Client: What kind of surface does this nanobody have to cover?

Consultant: A largely hydrophobic patch of helix, strands and loops, with a few polar side chains, on a DUF2505 domain-containing protein from Mycobacteriaceae. The structures are computer predictions, and the outcomes are computed from their interfaces, not measured.

Client: Here is the target sequence: MARSFDMVAEYLGSVAQVHQAFCSKDYWLDRLAEGRADVSTLDSFAEDGQGGTDITTTQTMRAAGLPGVVTQFHLGDLSLVREEHWGPLTDGRAVGTVRSRVPGAPATITGSGVLTPTAGGARLEFSALVEVRIPLVGGKLEAMLGQQLRYLIELEQKFTTDWIAARW

And the starting nanobody: QVQLQESGGGLVQPGGSLRLSCAASGFTWMPDAEYWVRQAPEKGLEWVSVIFLGGGETYYKDSVKGRFTVSRDNAKNTLYLQMNSLKPEDAAQYYCAAFVLYQLIMMFYRGQGTQVTVSS

Computed backbone of the complex, before any changes:
């Protein structure tokens, strides 16, 4: 059973500035460089022909970079694949979607958000659907993933605000 | 190095009892959950029970509910599965496993397993 989570991010930059960041290849390269993954790749970055942008990234945790635990029963790296789309800026608003998964894991995170103006900048209202297809315990694990997602959204908001500030 | 080592398997008659143990070492932090899973010949892995370490919540597969009890001794860092009223369909290789959620990545650690045989 899937579980829904609602989150809000507030940015000091305008909707146009935030949207420009999300649609900028350099933003994604810098964001991946700030991540804690051992290997990060921008798998694709492409305009969608409708004024929006499609982004795919992979972040990999090498066994050697984890606290000793993966090498005992898992011989490979663990990867998080993230597919994100940002639509065009229309009437001062933008819509984004995201899908995250670990290949081979019975869990997915999908989300959508609307970026709208505020008096101090911009606000992203984001809804995520977390599904863990594990009998007995999927609901508890969905709640745990949702809690981590809220934390990671807070980190993204701080990064994005700082990234915009450094360029303006 | 993280290690999970199961013990306590063996041969038992239908209706009998066994207590499986899983000693964990090498963790520098507590996992989020610990599991018992089993695999019978020519079958896939089957979840049996889980204990979540933050709140102590336990869950059981319906076919073992009321017969099996999962517990943990935190001082010994050891997970237990008390199996009562054993049936022939419970015969399997039993594994303990630990689950860690780290930055949206679900990590699964498994031991070598211990064999439970149920025969008359």

Numbering runs sequentially along each chain. What does the binder mutation E57F in CDR2 do?

Consultant: It scores below the starting design. A negative charge gives way to an aromatic ring, but neither version has a reliable predicted binding mode, so no particular contact explains the drop.

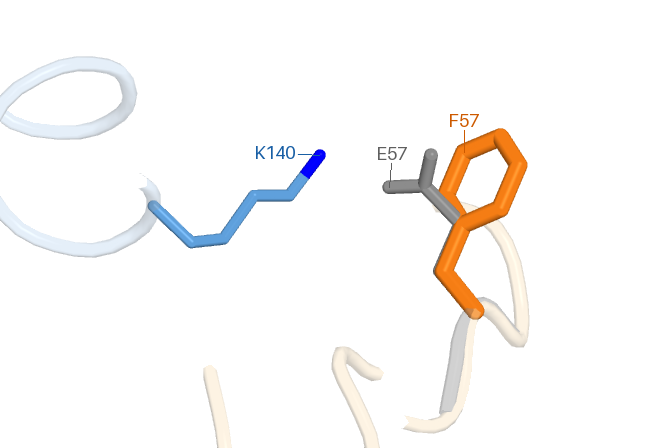
E57F near target Lys140, with the old binder laid onto the new pose, the old side chain gray, the new one orange and the target's residues blue. Each close-up shows one of several predicted models, with close polar atoms joined by dashes; the text follows the consensus of the predictions, so the two can differ.

Client: What about F52L, in the same loop?

Consultant: The predicted effect is negative relative to the start. Leucine stays hydrophobic but lacks the broad, flat ring of Phe52. Size or shape may matter here, though the binder's placement is too uncertain to say.

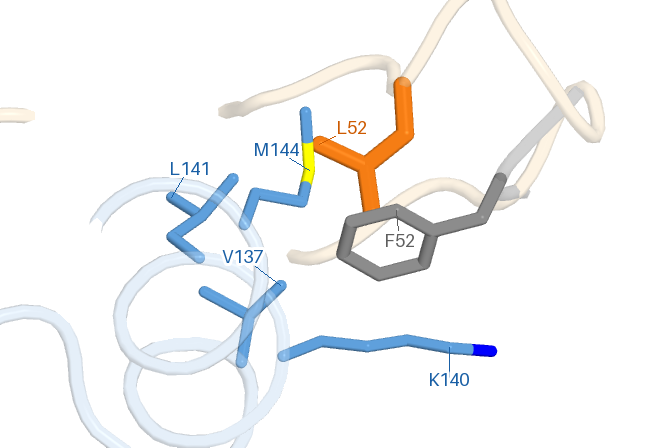
F52L with target Val137, Lys140, Leu141 and Met144.

Client: And L104D, in CDR3?

Consultant: This candidate is inferior to the start by the score. Aspartate is charged and costlier to bury than leucine, which is one possible reason, but there are no dependable contacts to check that against.

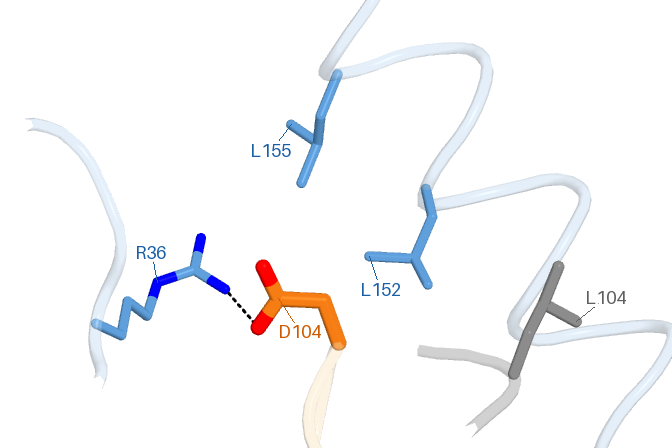
L104D with target Arg36, Leu152 and Leu155, the old binder laid onto the new pose.

Client: How does L104Y compare?

Consultant: It also scores below the start. Tyrosine offers plenty of nonpolar surface, so hydrophobic bulk alone may not be what position 104 needs. How the binder docks remains unclear.

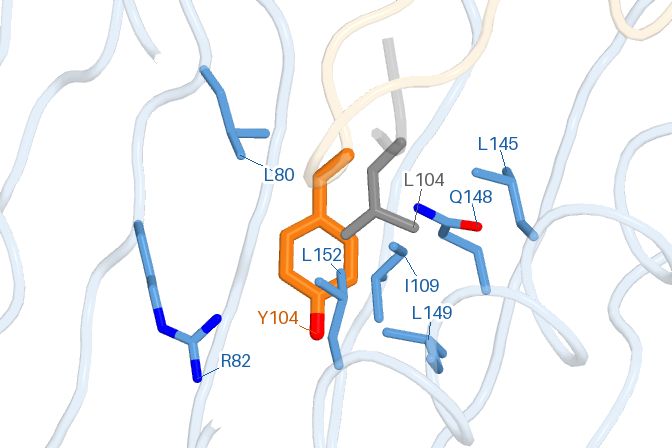
L104Y among target Leu80, Arg82, Ile109, Leu145, Gln148, Leu149 and Leu152.

Client: What happens with Y102A, nearby in CDR3?

Consultant: It is predicted to be damaging to the starting design. Alanine removes both the ring and the hydroxyl of Tyr102. Without a trustworthy complex, I cannot tell whether the cost lies at the interface or in the loop's shape.

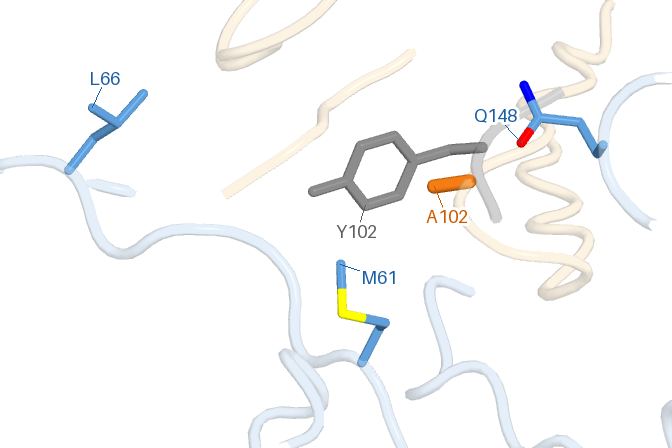
Y102A with target Met61, Leu66 and Gln148.

Client: And L104Q?

Consultant: By the score, it is inferior to the start. Glutamine is neutral and near leucine in size, but has a polar tip. That hints at a preference for an aliphatic side chain, although the docking is again unresolved.

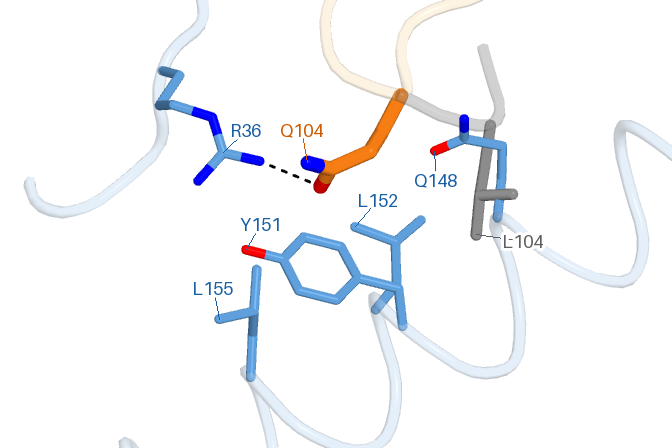
L104Q with target Arg36, Gln148, Tyr151, Leu152 and Leu155, the old binder superimposed on the new pose.

Client: What does Q103V do next door?

Consultant: Its predicted effect on the start is negative. Valine removes a hydrogen-bonding amide and branches close to the backbone, which might constrain CDR3. No reliable contacts are available to explain the result.

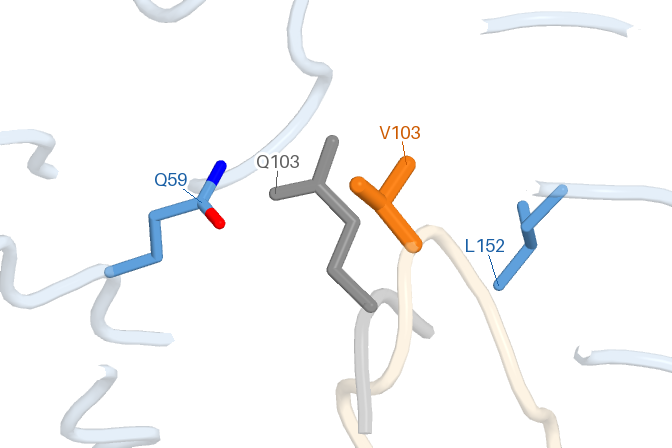
Q103V with target Gln59 and Leu152, the old binder laid onto the new pose.

Client: How about F99Y, near the beginning of CDR3?

Consultant: That candidate scores below the start. The only addition is a hydroxyl, which can be costly if buried without a partner. This is conjecture, since neither version settles convincingly on the target.

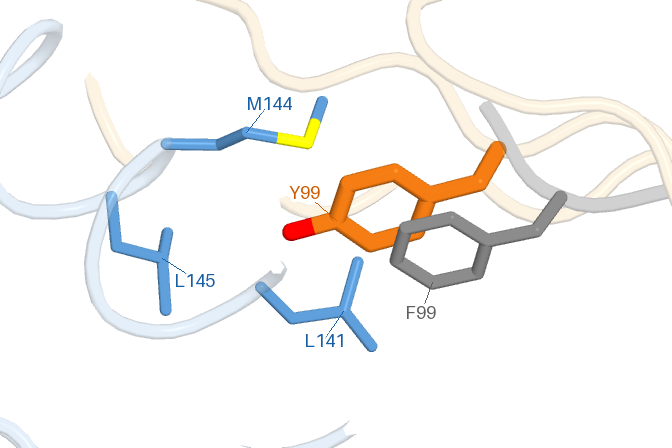
F99Y beside target Leu141, Met144 and Leu145.

Client: And L101Y, further along that loop?

Consultant: It is predicted to be damaging, so the start remains the best design so far. A long, rigid phenol may fit less well than a compact leucine, but the uncertain placement prevents a firmer explanation.

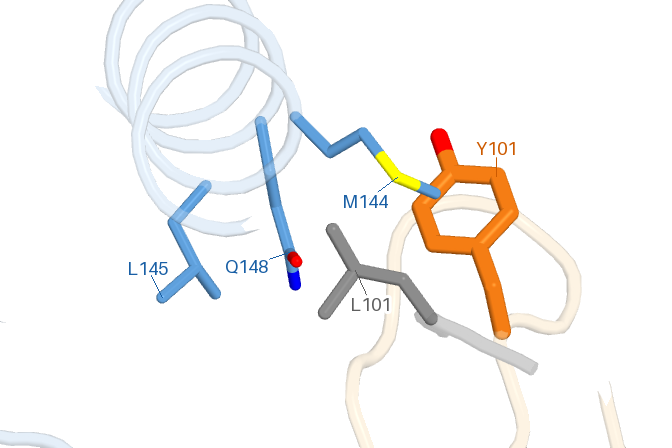
L101Y beside target Met144, Leu145 and Gln148.

Client: What does G55D do in CDR2?

Consultant: It scores far above the start and is carried forward. With Gly55 the binder has no well-defined position on the target; with Asp55 it does, and the new carboxylate forms a salt bridge with target Lys140. The binder's Glu57 pairs with that lysine too. I infer that two acids around one positive charge help orient the binder on an otherwise greasy surface.

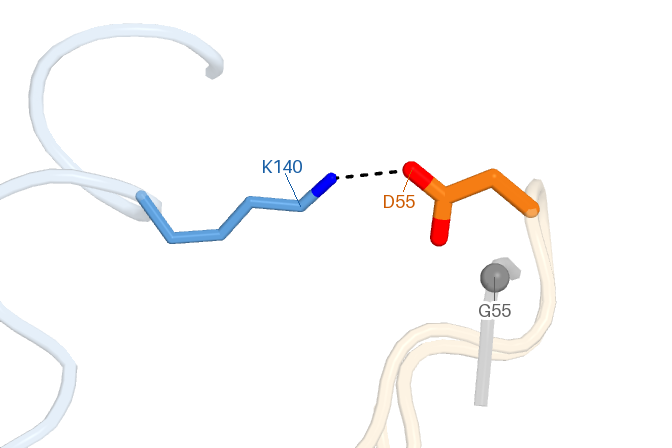
G55D with target Lys140.

Client: With Asp55 in place, how does L101F fare?

Consultant: It is far inferior by the score, so Leu101 stays. That leucine rests against Met144, Leu145 and Gln148 on the target's helix, whereas with phenylalanine the complex is no longer reliably predicted. Both aromatic replacements at 101 do worse, suggesting that this spot suits a branched aliphatic chain better than a ring.

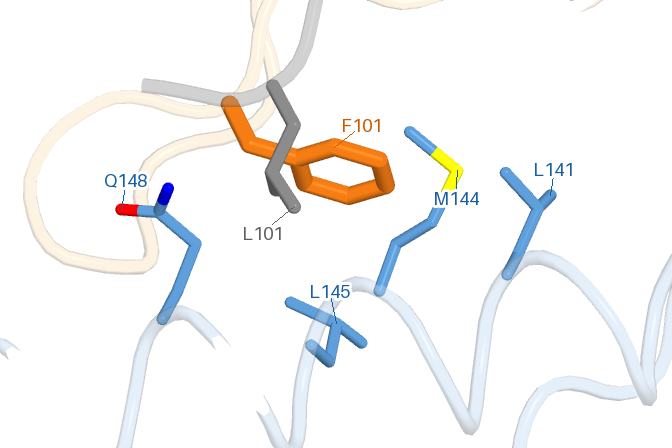
L101F with target Leu141, Met144, Leu145 and Gln148.

Client: And L104M on the same background?

Consultant: It scores below the best design so far. Leu104 contacts target Leu80, Ile109, Gln148 and Leu152. Methionine keeps all but Leu80 and adds Leu145 and Leu149, leaning toward the helix. Elsewhere, binder Trp47 loses target Ile134, binder Tyr59 loses target Leu136, and binder Ile105 loses target Val102. Leucine's shape may seat the whole binder better, which fits its advantage over aspartate, tyrosine and glutamine too.

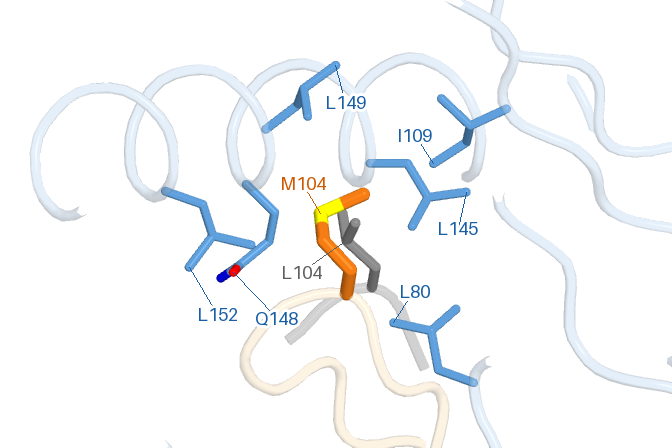
L104M among target Leu80, Ile109, Leu145, Gln148, Leu149 and Leu152.

Client: What about W29Y, in CDR1?

Consultant: The mutation is predicted to be advantageous, making W29Y/G55D the best design so far. Neither tryptophan nor the smaller tyrosine touches the target consistently, and binder Tyr109 loses its contact with target Val70. The contacts do not explain the gain; an indirect effect on loop shape is possible.

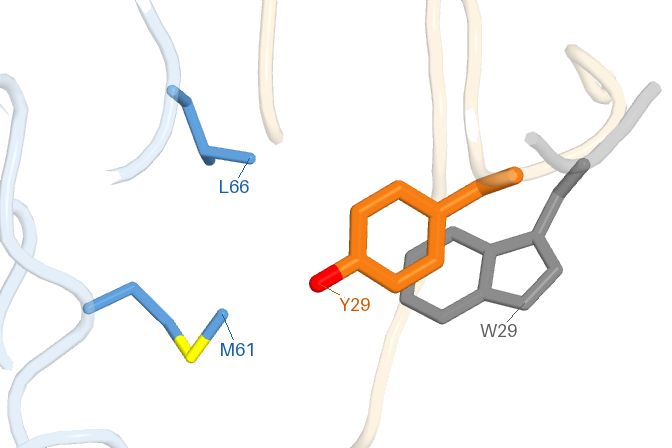
W29Y with target Met61 and Leu66.

Client: How does adding F99I turn out?

Consultant: This candidate is superior by the score, and Ile99 is kept. Phe99 lies against target Leu141, which isoleucine only grazes. Meanwhile, binder Leu101 picks up target Leu141 and gives up packing against Gln148. In the binder's framework, Trp47 trades target Val137 for Pro135 and Leu136. The smaller side chain may let these hydrophobic groups settle better, consistent with the larger tyrosine doing worse.

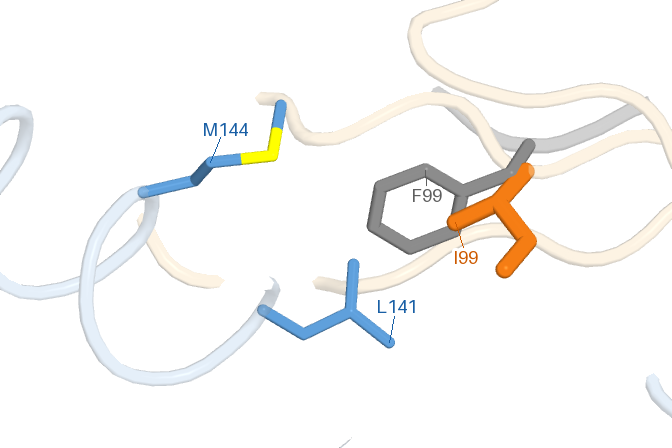
F99I beside target Leu141 and Met144.

Client: What does F52E do to that design?

Consultant: The predicted effect is strongly negative. Phe52 nestles against target Val137, Lys140, Leu141 and Met144, and with glutamate the binder loses its well-defined placement. Despite the lysine's charge, this spot is mostly nonpolar. Since leucine also falls short, it probably favors a broad aromatic face.

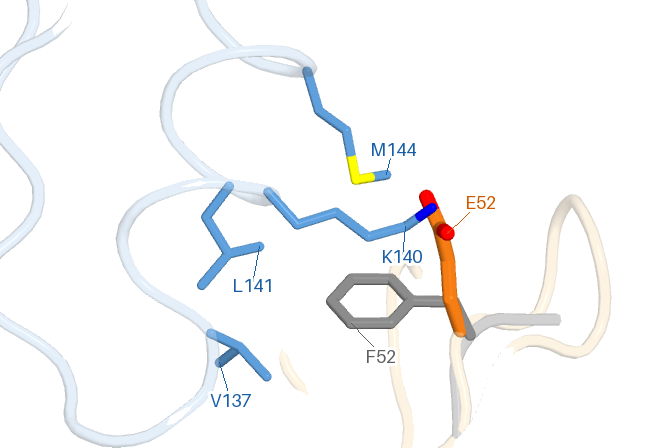
F52E with target Val137, Lys140, Leu141 and Met144, the variant laid onto the earlier design's pose.

Client: And E57D?

Consultant: It is predicted to be tolerated, scoring about level with the best design so far, which keeps Glu57. Both acids form a salt bridge with target Lys140. Together with the drop for phenylalanine, this suggests that charge matters more here than side-chain length.

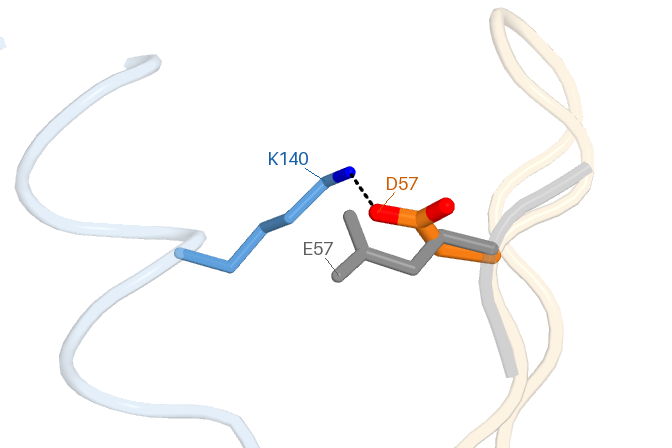
E57D with target Lys140.

Client: Which design is best overall?

Consultant: W29Y/G55D/F99I, which scores far above the start and has a confidently predicted interface. Its sequence is: QVQLQESGGGLVQPGGSLRLSCAASGFTYMPDAEYWVRQAPEKGLEWVSVIFLGDGETYYKDSVKGRFTVSRDNAKNTLYLQMNSLKPEDAAQYYCAAIVLYQLIMMFYRGQGTQVTVSS

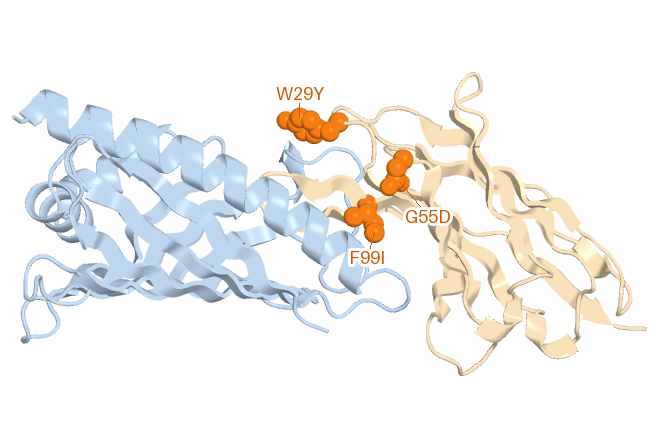
The whole final complex, with the target pale blue, the binder pale orange and the side chains changed by W29Y/G55D/F99I as orange spheres.

Client: So what does this target want from a binder?

Consultant: The predictions favor acids at binder positions 55 and 57 to pair with target Lys140, with either aspartate or glutamate serving at 57. Beside them, they favor aromatic Phe52 against the target's helix, while binder Trp47, Val50 and Tyr59 cover the target loop from Ile134 to Val137.

In CDR3, they favor branched aliphatic side chains: isoleucine at 99 and leucine at 101 and 104. Both leucines pack along the helix and make backbone hydrogen bonds to target Gln148. Binder Tyr102 meets target Met61, and the hydrophobic run from binder Ile105 to Tyr109 spreads over the target's strands and loops, although no mutation tests that run. Tyrosine is preferred to tryptophan at 29, for unclear reasons.

They disfavor rings at 101, leucine or especially glutamate at 52, and every replacement tried for Leu104. E57F, F99Y, Y102A and Q103V also look best avoided, though that evidence, like that for F52L, comes from candidates whose binding mode is uncertain.